Engineer: What surface does this minibinder cover on UPF0102 protein Q7A_998, from Pseudomonadota?

The target is: MAEHLHSGRQAEQLACDYLKKQGLKLIQRNFHCRRGEIDLIMQDGKTLVFIEVRYRRNAYHGSALESITGSKQSRIIITAQHYLMQSGWSDNCRFDAIAITATQPDQILWIRDAFQLN

The starting binder is: SEKKKYLVIIHDKRLRNKVLEILMKNGVQEVHTLHNPPEEILKYAKDFNENTVVLLQKKEDKERAKKIKEEIKKLPGGEKAKIKEIELQ

Here is the predicted structure of the unmutated complex.
């Protein structure tokens, strides 16, 4: 019986599967550097997409859309810049967010261009 | 396809997140948030103050749009959000 997602790892897998159905190709999961981490790195045509997955267990535990704080955004941006240097990616990139609430049925919101490089 | 596209241009991050929650609760699965939108899209928000929501939706979605509009207006600060409905064919 899987009425609700049981973990953030399951939420990341759901987001990954959803975005694959939308035509994005997975490049890497859980990329880390000293400064932070990125949940999913995917490709949408010629655009590299850095994806933050937000999850809440149900509607009573608050919003999956609650704050990507300025400091969290900065850490994600720094980590993405590290990835770009390592990979040599030279085309466009963007930052998306996936918000998941484990309800019946699960609610998924894909937020394209959730924040930008400064 | 069944994709519903909503365009949200709200500069206040707290209000924007609450608007996105309302969209999510009402079955919206994809939104675009733009930072320097193309001129064609900017024309829909060009004459408004900050916190504009543009709903790009089909005719059959009018009841959902009405519900979303009502819920946004009930938010603290939501009366400052201008809502534009643009019917897609």
């Amino acid at each position: 019986m899987a009425e609700h997602l049981h973990s953030g790892r399951q939420a990341e897998q759901l987001a990954c599967d959803y975005l694959k159905k939308q035509g994005l190709k997975l490049i890497q999961r859980n990329f880390h550097c000293r400064r932070g981490e990125i949940d999913l790195i995917m490709q949408d045509g010629k655009t590299l997409v850095f994806i933050e997955v937000r999850y809440r267990r149900n509607a009573y535990h608050g919003s999956a859309l609650e704050s990507i704080t300025g400091s969290k955004q900065s850490r994600i941006i720094i980590t993405a810049q590290h990835y770009l240097m390592q990979s040599g990616w030279s085309d466009n990139c963007r930052f998306d967010a996936i918000a998941i609430t484990a309800t019946q049925p699960d609610q998924i919101l894909w937020i394209r261009d959730a924040f930008q490089l400064n | 396809s069944e994709k519903k596209k909503y365009l949200v241009i709200i500069h206040d991050k707290r209000l924007r997140n609450k608007v996105l929650e309302i969209l999510m609760k009402n079955g919206v699965q994809e939104v675009h948030t733009l930072h320097n939108p193309p001129e064609e899209i900017l024309k829909y928000a060009k004459d408004f103050n900050e916190n504009t929501v543009v709903l790009l939706q089909k005719k059959e979605d009018k009841e959902r749009a009405k519900k979303i509009k009502e819920e946004i207006k009930k938010l603290p600060g939501g009366e400052k959000a201008k809502i534009k409905e643009i019917e897609l064919q």

Analyst: It covers an exposed strand edge and a neighbouring hydrophobic patch. Binder Gln29, Val31 and Thr33 pair their backbones with target Trp110 and Arg112, while the binder's first helix lays Leu20 and Met24 on the patch. All structures and binding effects here are computed rather than measured. Each candidate is compared with its parent, the best design so far.

Engineer: Does Lys3→Thr with Leu20→Ile bind better or worse?

Analyst: Lys3 has no steady contact; Leu20 rests on target Leu65 and Leu109. Worse, by prediction, with no reliable pose. Isoleucine's branching near the backbone may suit this helix less well.

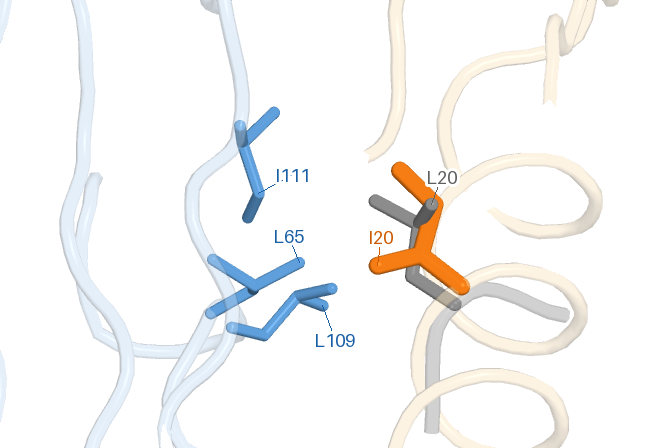
Leu20→Ile, old side chain gray and new orange, with target Leu65, Leu109 and Ile111 in blue. In every panel, a dashed line is a polar contact in that particular model; the text counts only contacts that most of the models share.

Engineer: With Lys3→His, Gln29→Val and Glu30→Ile, is binding tightened or loosened?

Analyst: Beside Gln29's backbone pairing, Glu30 lies against target Trp110 and forms a salt bridge with Arg112. Loosened, the prediction says. The pose is uncertain, but isoleucine cannot keep that bridge.

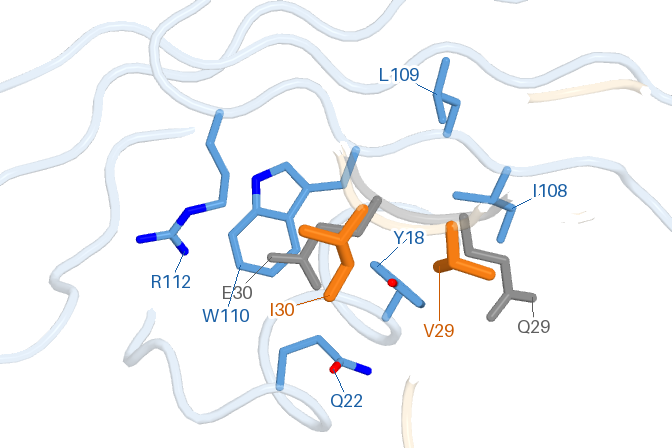
Glu30→Ile and Gln29→Val near target Trp110 and Arg112.

Engineer: Describe the affinity change from Glu21→Lys, Glu30→Phe and Leu34→Ile.

Analyst: Helix residue Glu21 bridges to target Arg56 and hydrogen-bonds to Ser63; Glu30 bridges to target Arg112; Leu34 has no steady partner. Predicted affinity falls, with no dependable pose. Removing both acids may be responsible.

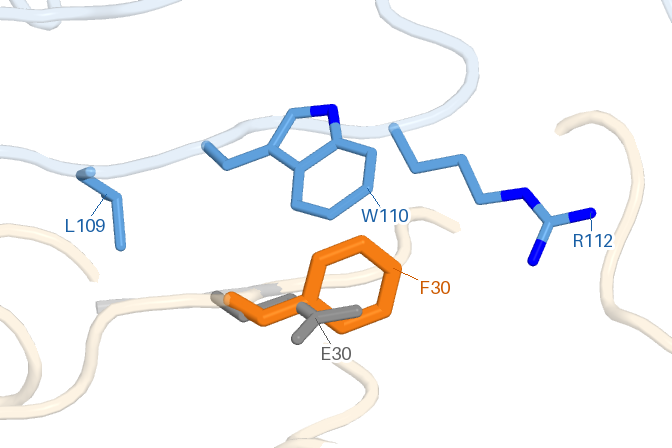
Glu30→Phe near target Trp110 and Arg112.

Engineer: Do Arg16→Pro, Glu30→Asp and Leu34→Gly leave binding unchanged?

Analyst: Arg16 grazes target Ala114, while Glu30 holds its salt bridge. No, predicted binding goes down, and placement is unclear. Proline could disturb the helix, glycine loosen the strand, or aspartate fall short of its partner.

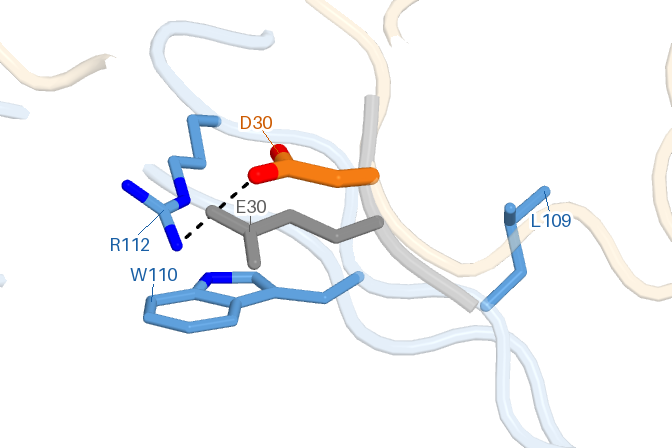
Glu30→Asp near target Trp110 and Arg112.

Engineer: Say we introduce Arg16→Ala and His32→Asn. Gain, loss or no real change?

Analyst: Arg16 is peripheral; strand residue His32 leans on target Arg112. No real change is predicted, so the parent stays. Asn32 keeps that contact and adds a hydrogen bond, while Ala16 makes no steady contact. Neither original side chain seems essential.

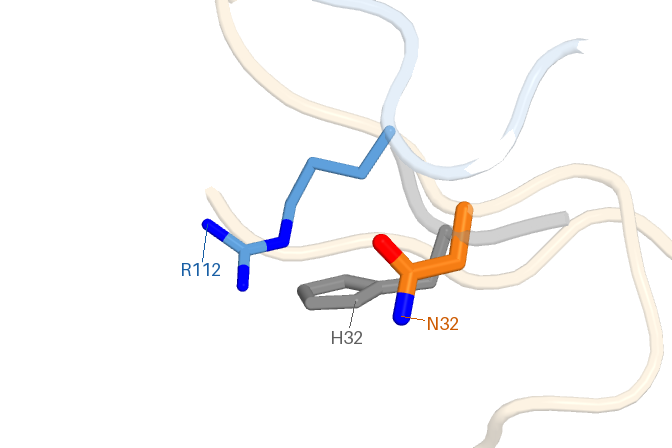
His32→Asn beside target Arg112.

Engineer: Up, down or flat after Leu20→Met and Glu21→Lys?

Analyst: Leu20 covers target Leu65 and Leu109; Glu21 pairs with target Arg56. Down, as modelled, without a settled pose. Lysine might repel that arginine, though methionine could also contribute.

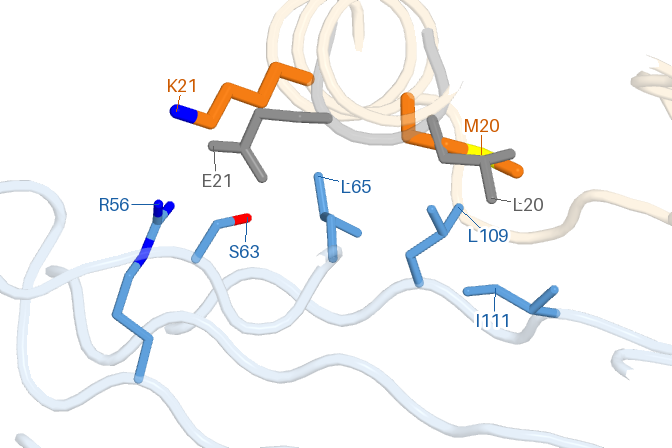
Glu21→Lys and Leu20→Met near target Arg56, Leu65 and Leu109.

Engineer: How do Lys13→Gln, Met24→Ile and Thr33→Tyr compare with the parent?

Analyst: Lys13 brushes target Gln73, Met24 nestles among target Ala99, Ile100 and Gln107 through Leu109, and Thr33 bonds to the target backbone at Arg112 and Asp113. Predicted binding is worse. No trustworthy pose emerges; isoleucine may lack methionine's reach.

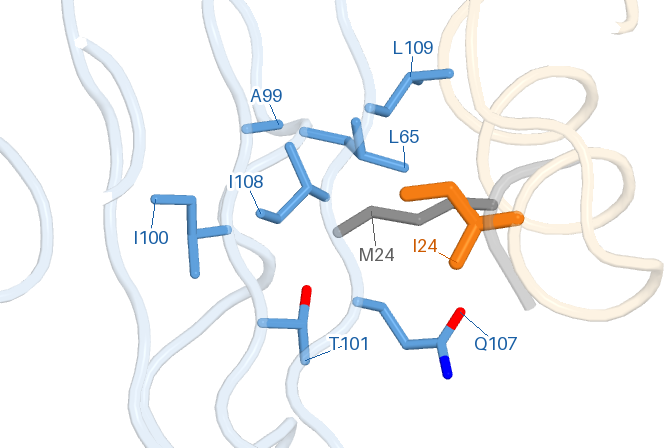
Met24→Ile near target Ala99, Ile100 and Leu109.

Engineer: Do Leu20→Pro, Glu21→Leu and Lys25→Phe tighten or loosen binding?

Analyst: Leu20 sits on the patch, Glu21 engages target Arg56 and Ser63, and Lys25 skims target Gln107. They loosen it greatly in the prediction, leaving the pose unresolved. Proline probably disrupts the helix, obscuring the other mutations' effects.

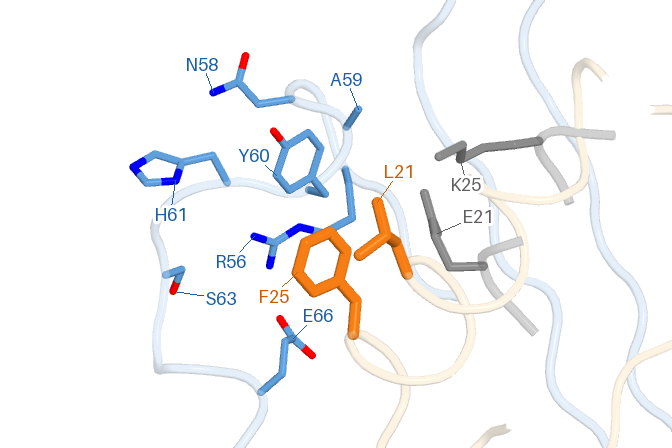
Glu21→Leu and Lys25→Phe near target Arg56, His61 and Ser63.

Engineer: What happens to affinity with Glu21→Val and Lys25→Asn?

Analyst: Again, Glu21 engages target Arg56 and Ser63, and Lys25 hardly reaches target Gln107. Predicted affinity rises sharply, and this becomes the parent. Val21 packs against target Leu65, which binder Leu20 releases, and Asn25 brushes target Ala59 and Gln107. A hydrogen bond to target Asp113's backbone passes from binder Thr33 to His35. Nonpolar packing may be worth more here than an exposed salt bridge, though neither mutation is isolated.

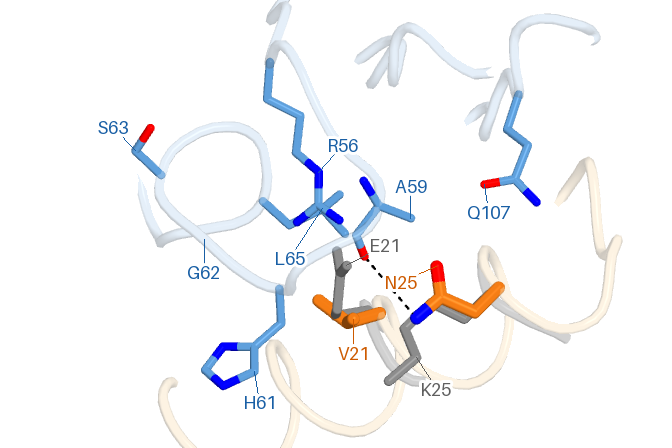
Glu21→Val and Lys25→Asn near target Arg56, Leu65 and Gln107.

Engineer: Is binding unchanged by Met24→Trp, Thr33→Val and Glu71→Ala?

Analyst: Met24 touches target Ala99 through Thr101 and Gln107 through Leu109. Thr33 pairs with target Arg112, and Glu71 is off the interface. No, predicted binding goes up, making this the parent. Trp24 keeps that packing and adds target His61, Ala64 and Leu65. Val33 retains the backbone bond, though binder Leu20 and Val31 lose target Leu109. The large ring plausibly fills the patch better, but the other mutations may share the credit.

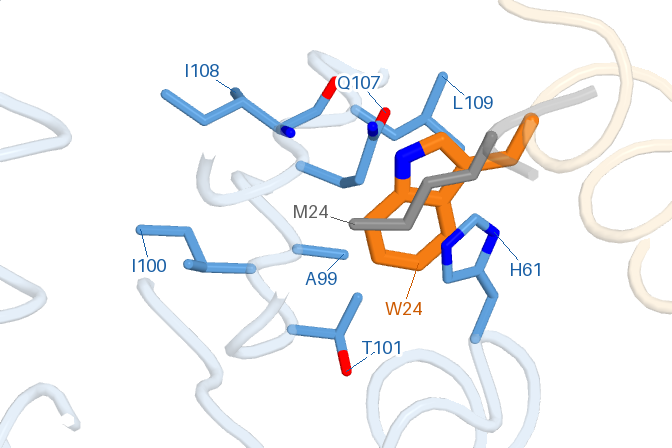
Met24→Trp among target His61, Ala99 and Leu109.

Engineer: Gain, loss or neither from Trp24→Ser, Asn25→Ile and Gln29→Tyr?

Analyst: Trp24 spans the patch, Asn25 now hydrogen-bonds to target His61, and Gln29 pairs with target Trp110. A large predicted loss, with no convincing pose. Serine probably leaves the patch unfilled, and isoleucine's side chain cannot hydrogen-bond.

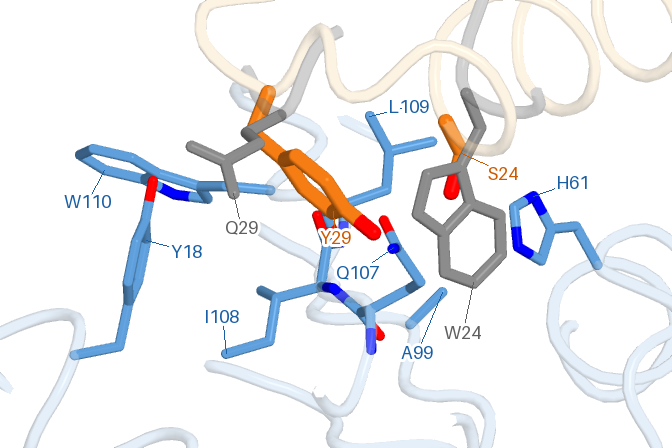
Trp24→Ser and Gln29→Tyr, laid onto the parent's pose, near target His61, Leu109 and Trp110.

Engineer: Up, down or flat with Trp24→Val, Val31→Ala and Val33→Trp?

Analyst: Trp24 fills the patch; both valines pair with the target strand, Val31 also touching its Ile111. Far down, by prediction. Strand pairing survives, but Val24 makes only a backbone hydrogen bond to target Gln107, Ala31 loses target Ile111, and Val21 loses target Leu65. Pairing apparently cannot compensate for lost packing.

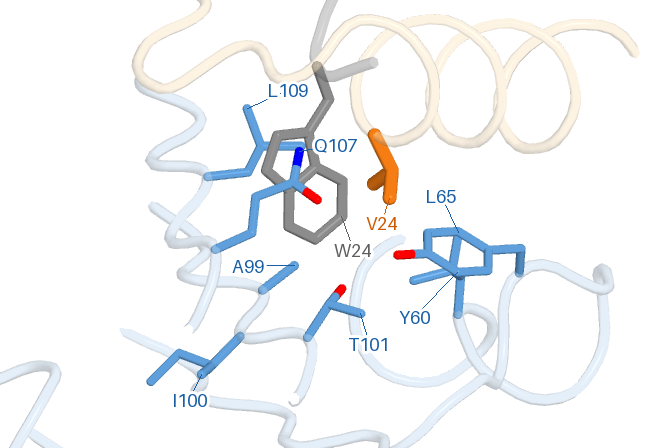
Trp24→Val near target Leu65, Ala99 and Gln107.

Engineer: Is the candidate with Arg16→Ser, Val31→Leu and Lys43→Arg better or worse?

Analyst: Arg16 and Lys43 only graze target Ala114 and Asp113, respectively; Val31 sits against target Ile111. Far worse, as computed, with placement uncertain. Leucine may fit the strand less well than valine.

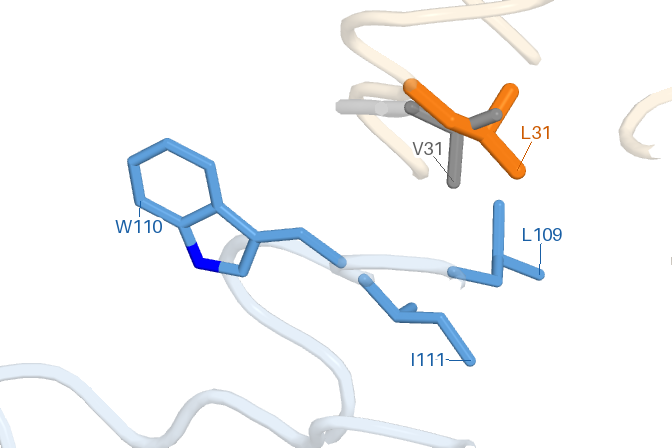
Val31→Leu, laid onto the parent's pose, beside target Leu109, Trp110 and Ile111.

Engineer: Tighter or looser with Trp24→Met, Gln29→Lys and His35→Lys?

Analyst: Trp24 covers the patch, Gln29 pairs with target Trp110, and loop residue His35 contacts target Asp113 and Gln116. Much looser, as modelled. Met24 misses target His61, Ala64 and Leu65, among others. Lys29 keeps its pairing, while Lys35 loses the bond to target Asp113. This supports tryptophan's importance without isolating it.

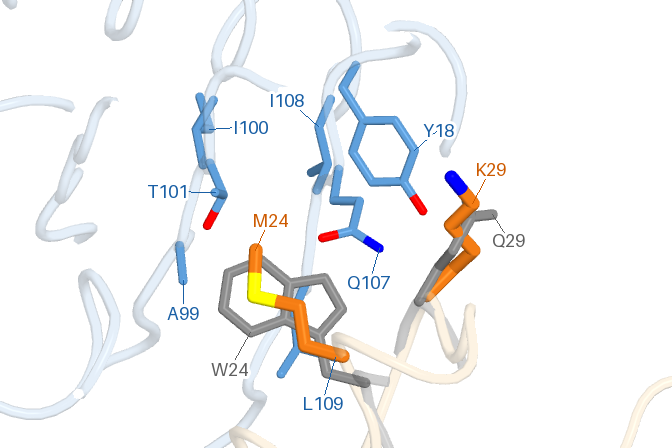
Trp24→Met and Gln29→Lys near target Tyr18, Ala99 and Leu109.

Engineer: How does affinity respond to Val31→Ile, His35→Tyr and Glu40→Val?

Analyst: Val31 and His35 hold the target's strand and following loop. Glu40, on the second helix, hydrogen-bonds to target Gln116 but sits near the like-charged Asp113. Predicted affinity falls. The pose shifts: Ile31 pairs with target Ile108 and Trp110 instead of Trp110 and Arg112, Tyr35 bonds to target Glu66, and Val40 loses contact. The altered strand alignment may be less favorable.

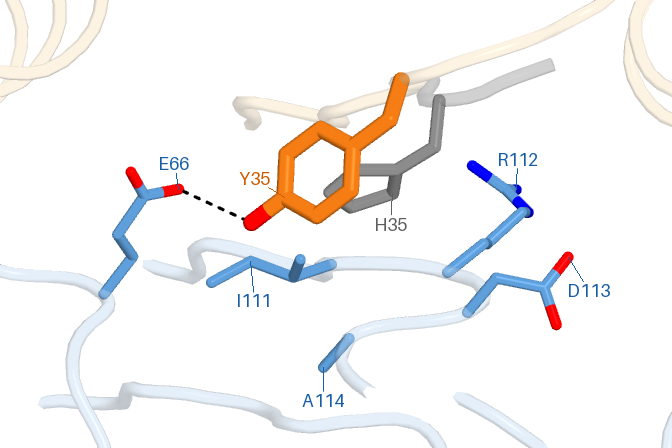
His35→Tyr near target Glu66, Ile111 and Ala114, with the parent laid onto the new pose.

Engineer: Do Lys13→Asn, Gln29→His and His32→Glu leave binding as it is?

Analyst: Lys13 skims target Gln73, Gln29 pairs with target Trp110, and His32 leans on target Arg112. No, predicted binding drops steeply. His29 keeps the pairing and Glu32 gains a salt bridge to target Arg112, while binder Glu30 and Trp24 lose some packing and other contacts form. These changes don't readily explain so large a drop.

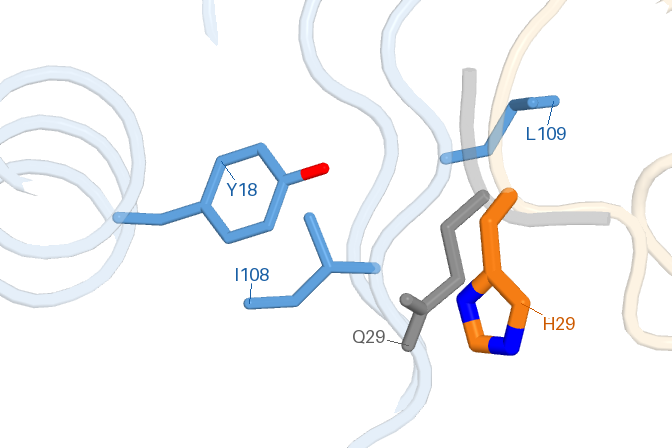
Gln29→His near target Tyr18, Ile108 and Leu109.

Engineer: Suppose we make Trp24→Thr and Glu40→Leu. Gain, loss or neither?

Analyst: Trp24 occupies the patch, and Glu40 bonds to target Gln116. A large loss is expected. No reliable pose appears, but threonine is probably too small to replace the ring.

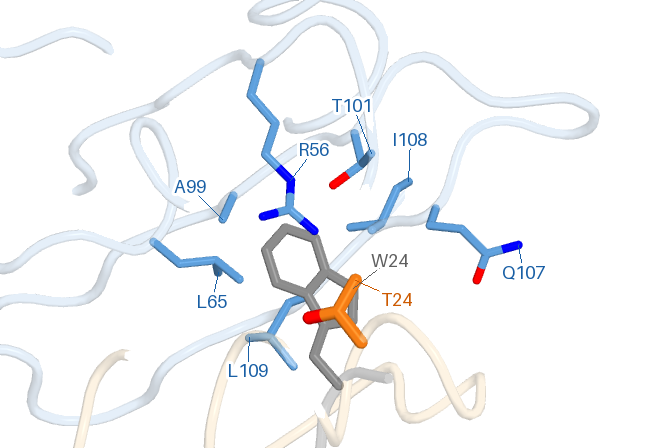
Trp24→Thr near target Leu65, Ala99 and Leu109.

Engineer: Up, down or flat after Arg16→Met, Glu30→Arg and Val33→Trp?

Analyst: Arg16 brushes target Ala114; Glu30 and Val33 hold target Arg112 by salt bridge and backbone bond. Far down, in the prediction, with the pose undetermined. Charge reversal could repel that arginine, and tryptophan may crowd the strand.

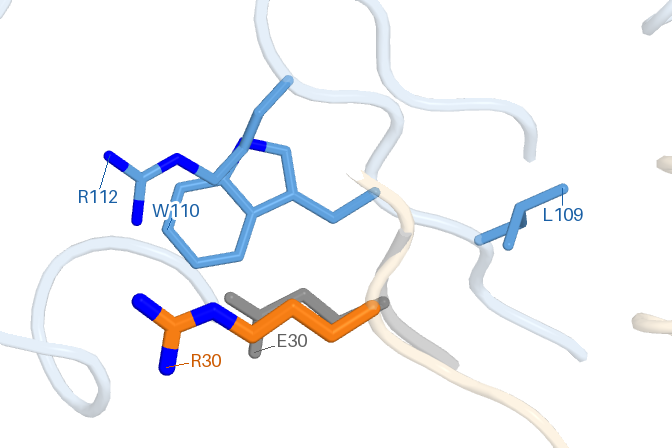
Glu30→Arg near target Trp110 and Arg112.

Engineer: Which design comes out best?

Analyst: The one carrying Glu21→Val, Met24→Trp, Lys25→Asn, Thr33→Val and Glu71→Ala. It is predicted to bind far better than the start, with a confidently modelled interface.

Its sequence is: SEKKKYLVIIHDKRLRNKVLVILWNNGVQEVHVLHNPPEEILKYAKDFNENTVVLLQKKEDKERAKKIKEAIKKLPGGEKAKIKEIELQ

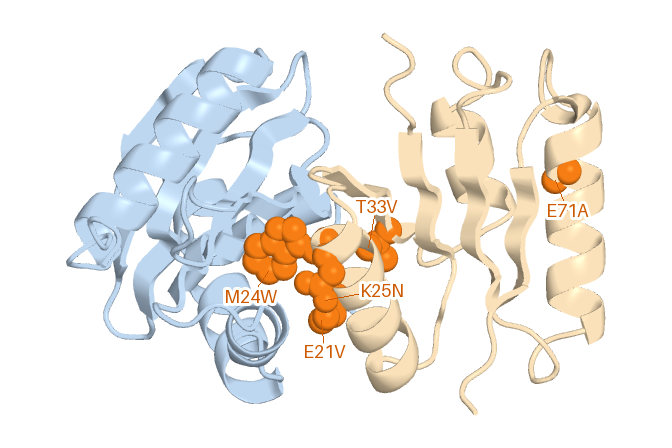
The final complex, target pale blue and binder pale orange, with side chains that differ from the start as orange spheres.

Engineer: What does this target want from a binder?

Analyst: The predictions favor a helix with nonpolar side chains on the patch: a large aromatic at binder position 24, valine at 21 against target His61 and Leu65, and leucine at 20 against target Ile111. Binder Asn25 adds a hydrogen bond to target His61.

They also favor backbone pairing from binder positions 29, 31 and 33 to target Trp110 and Arg112, with valine at 31 and glutamate at 30 for the salt bridge. Binder His35, Asn36 and Glu40 supply hydrogen bonds to the target loop at Asp113 and Gln116, while binder position 32 accepts histidine or asparagine.

Because the mutations come in groups, individual preferences remain inferences. On that basis, avoid proline in the contact helix, a smaller residue at 24, resizing Val31, or giving up Glu30's negative charge.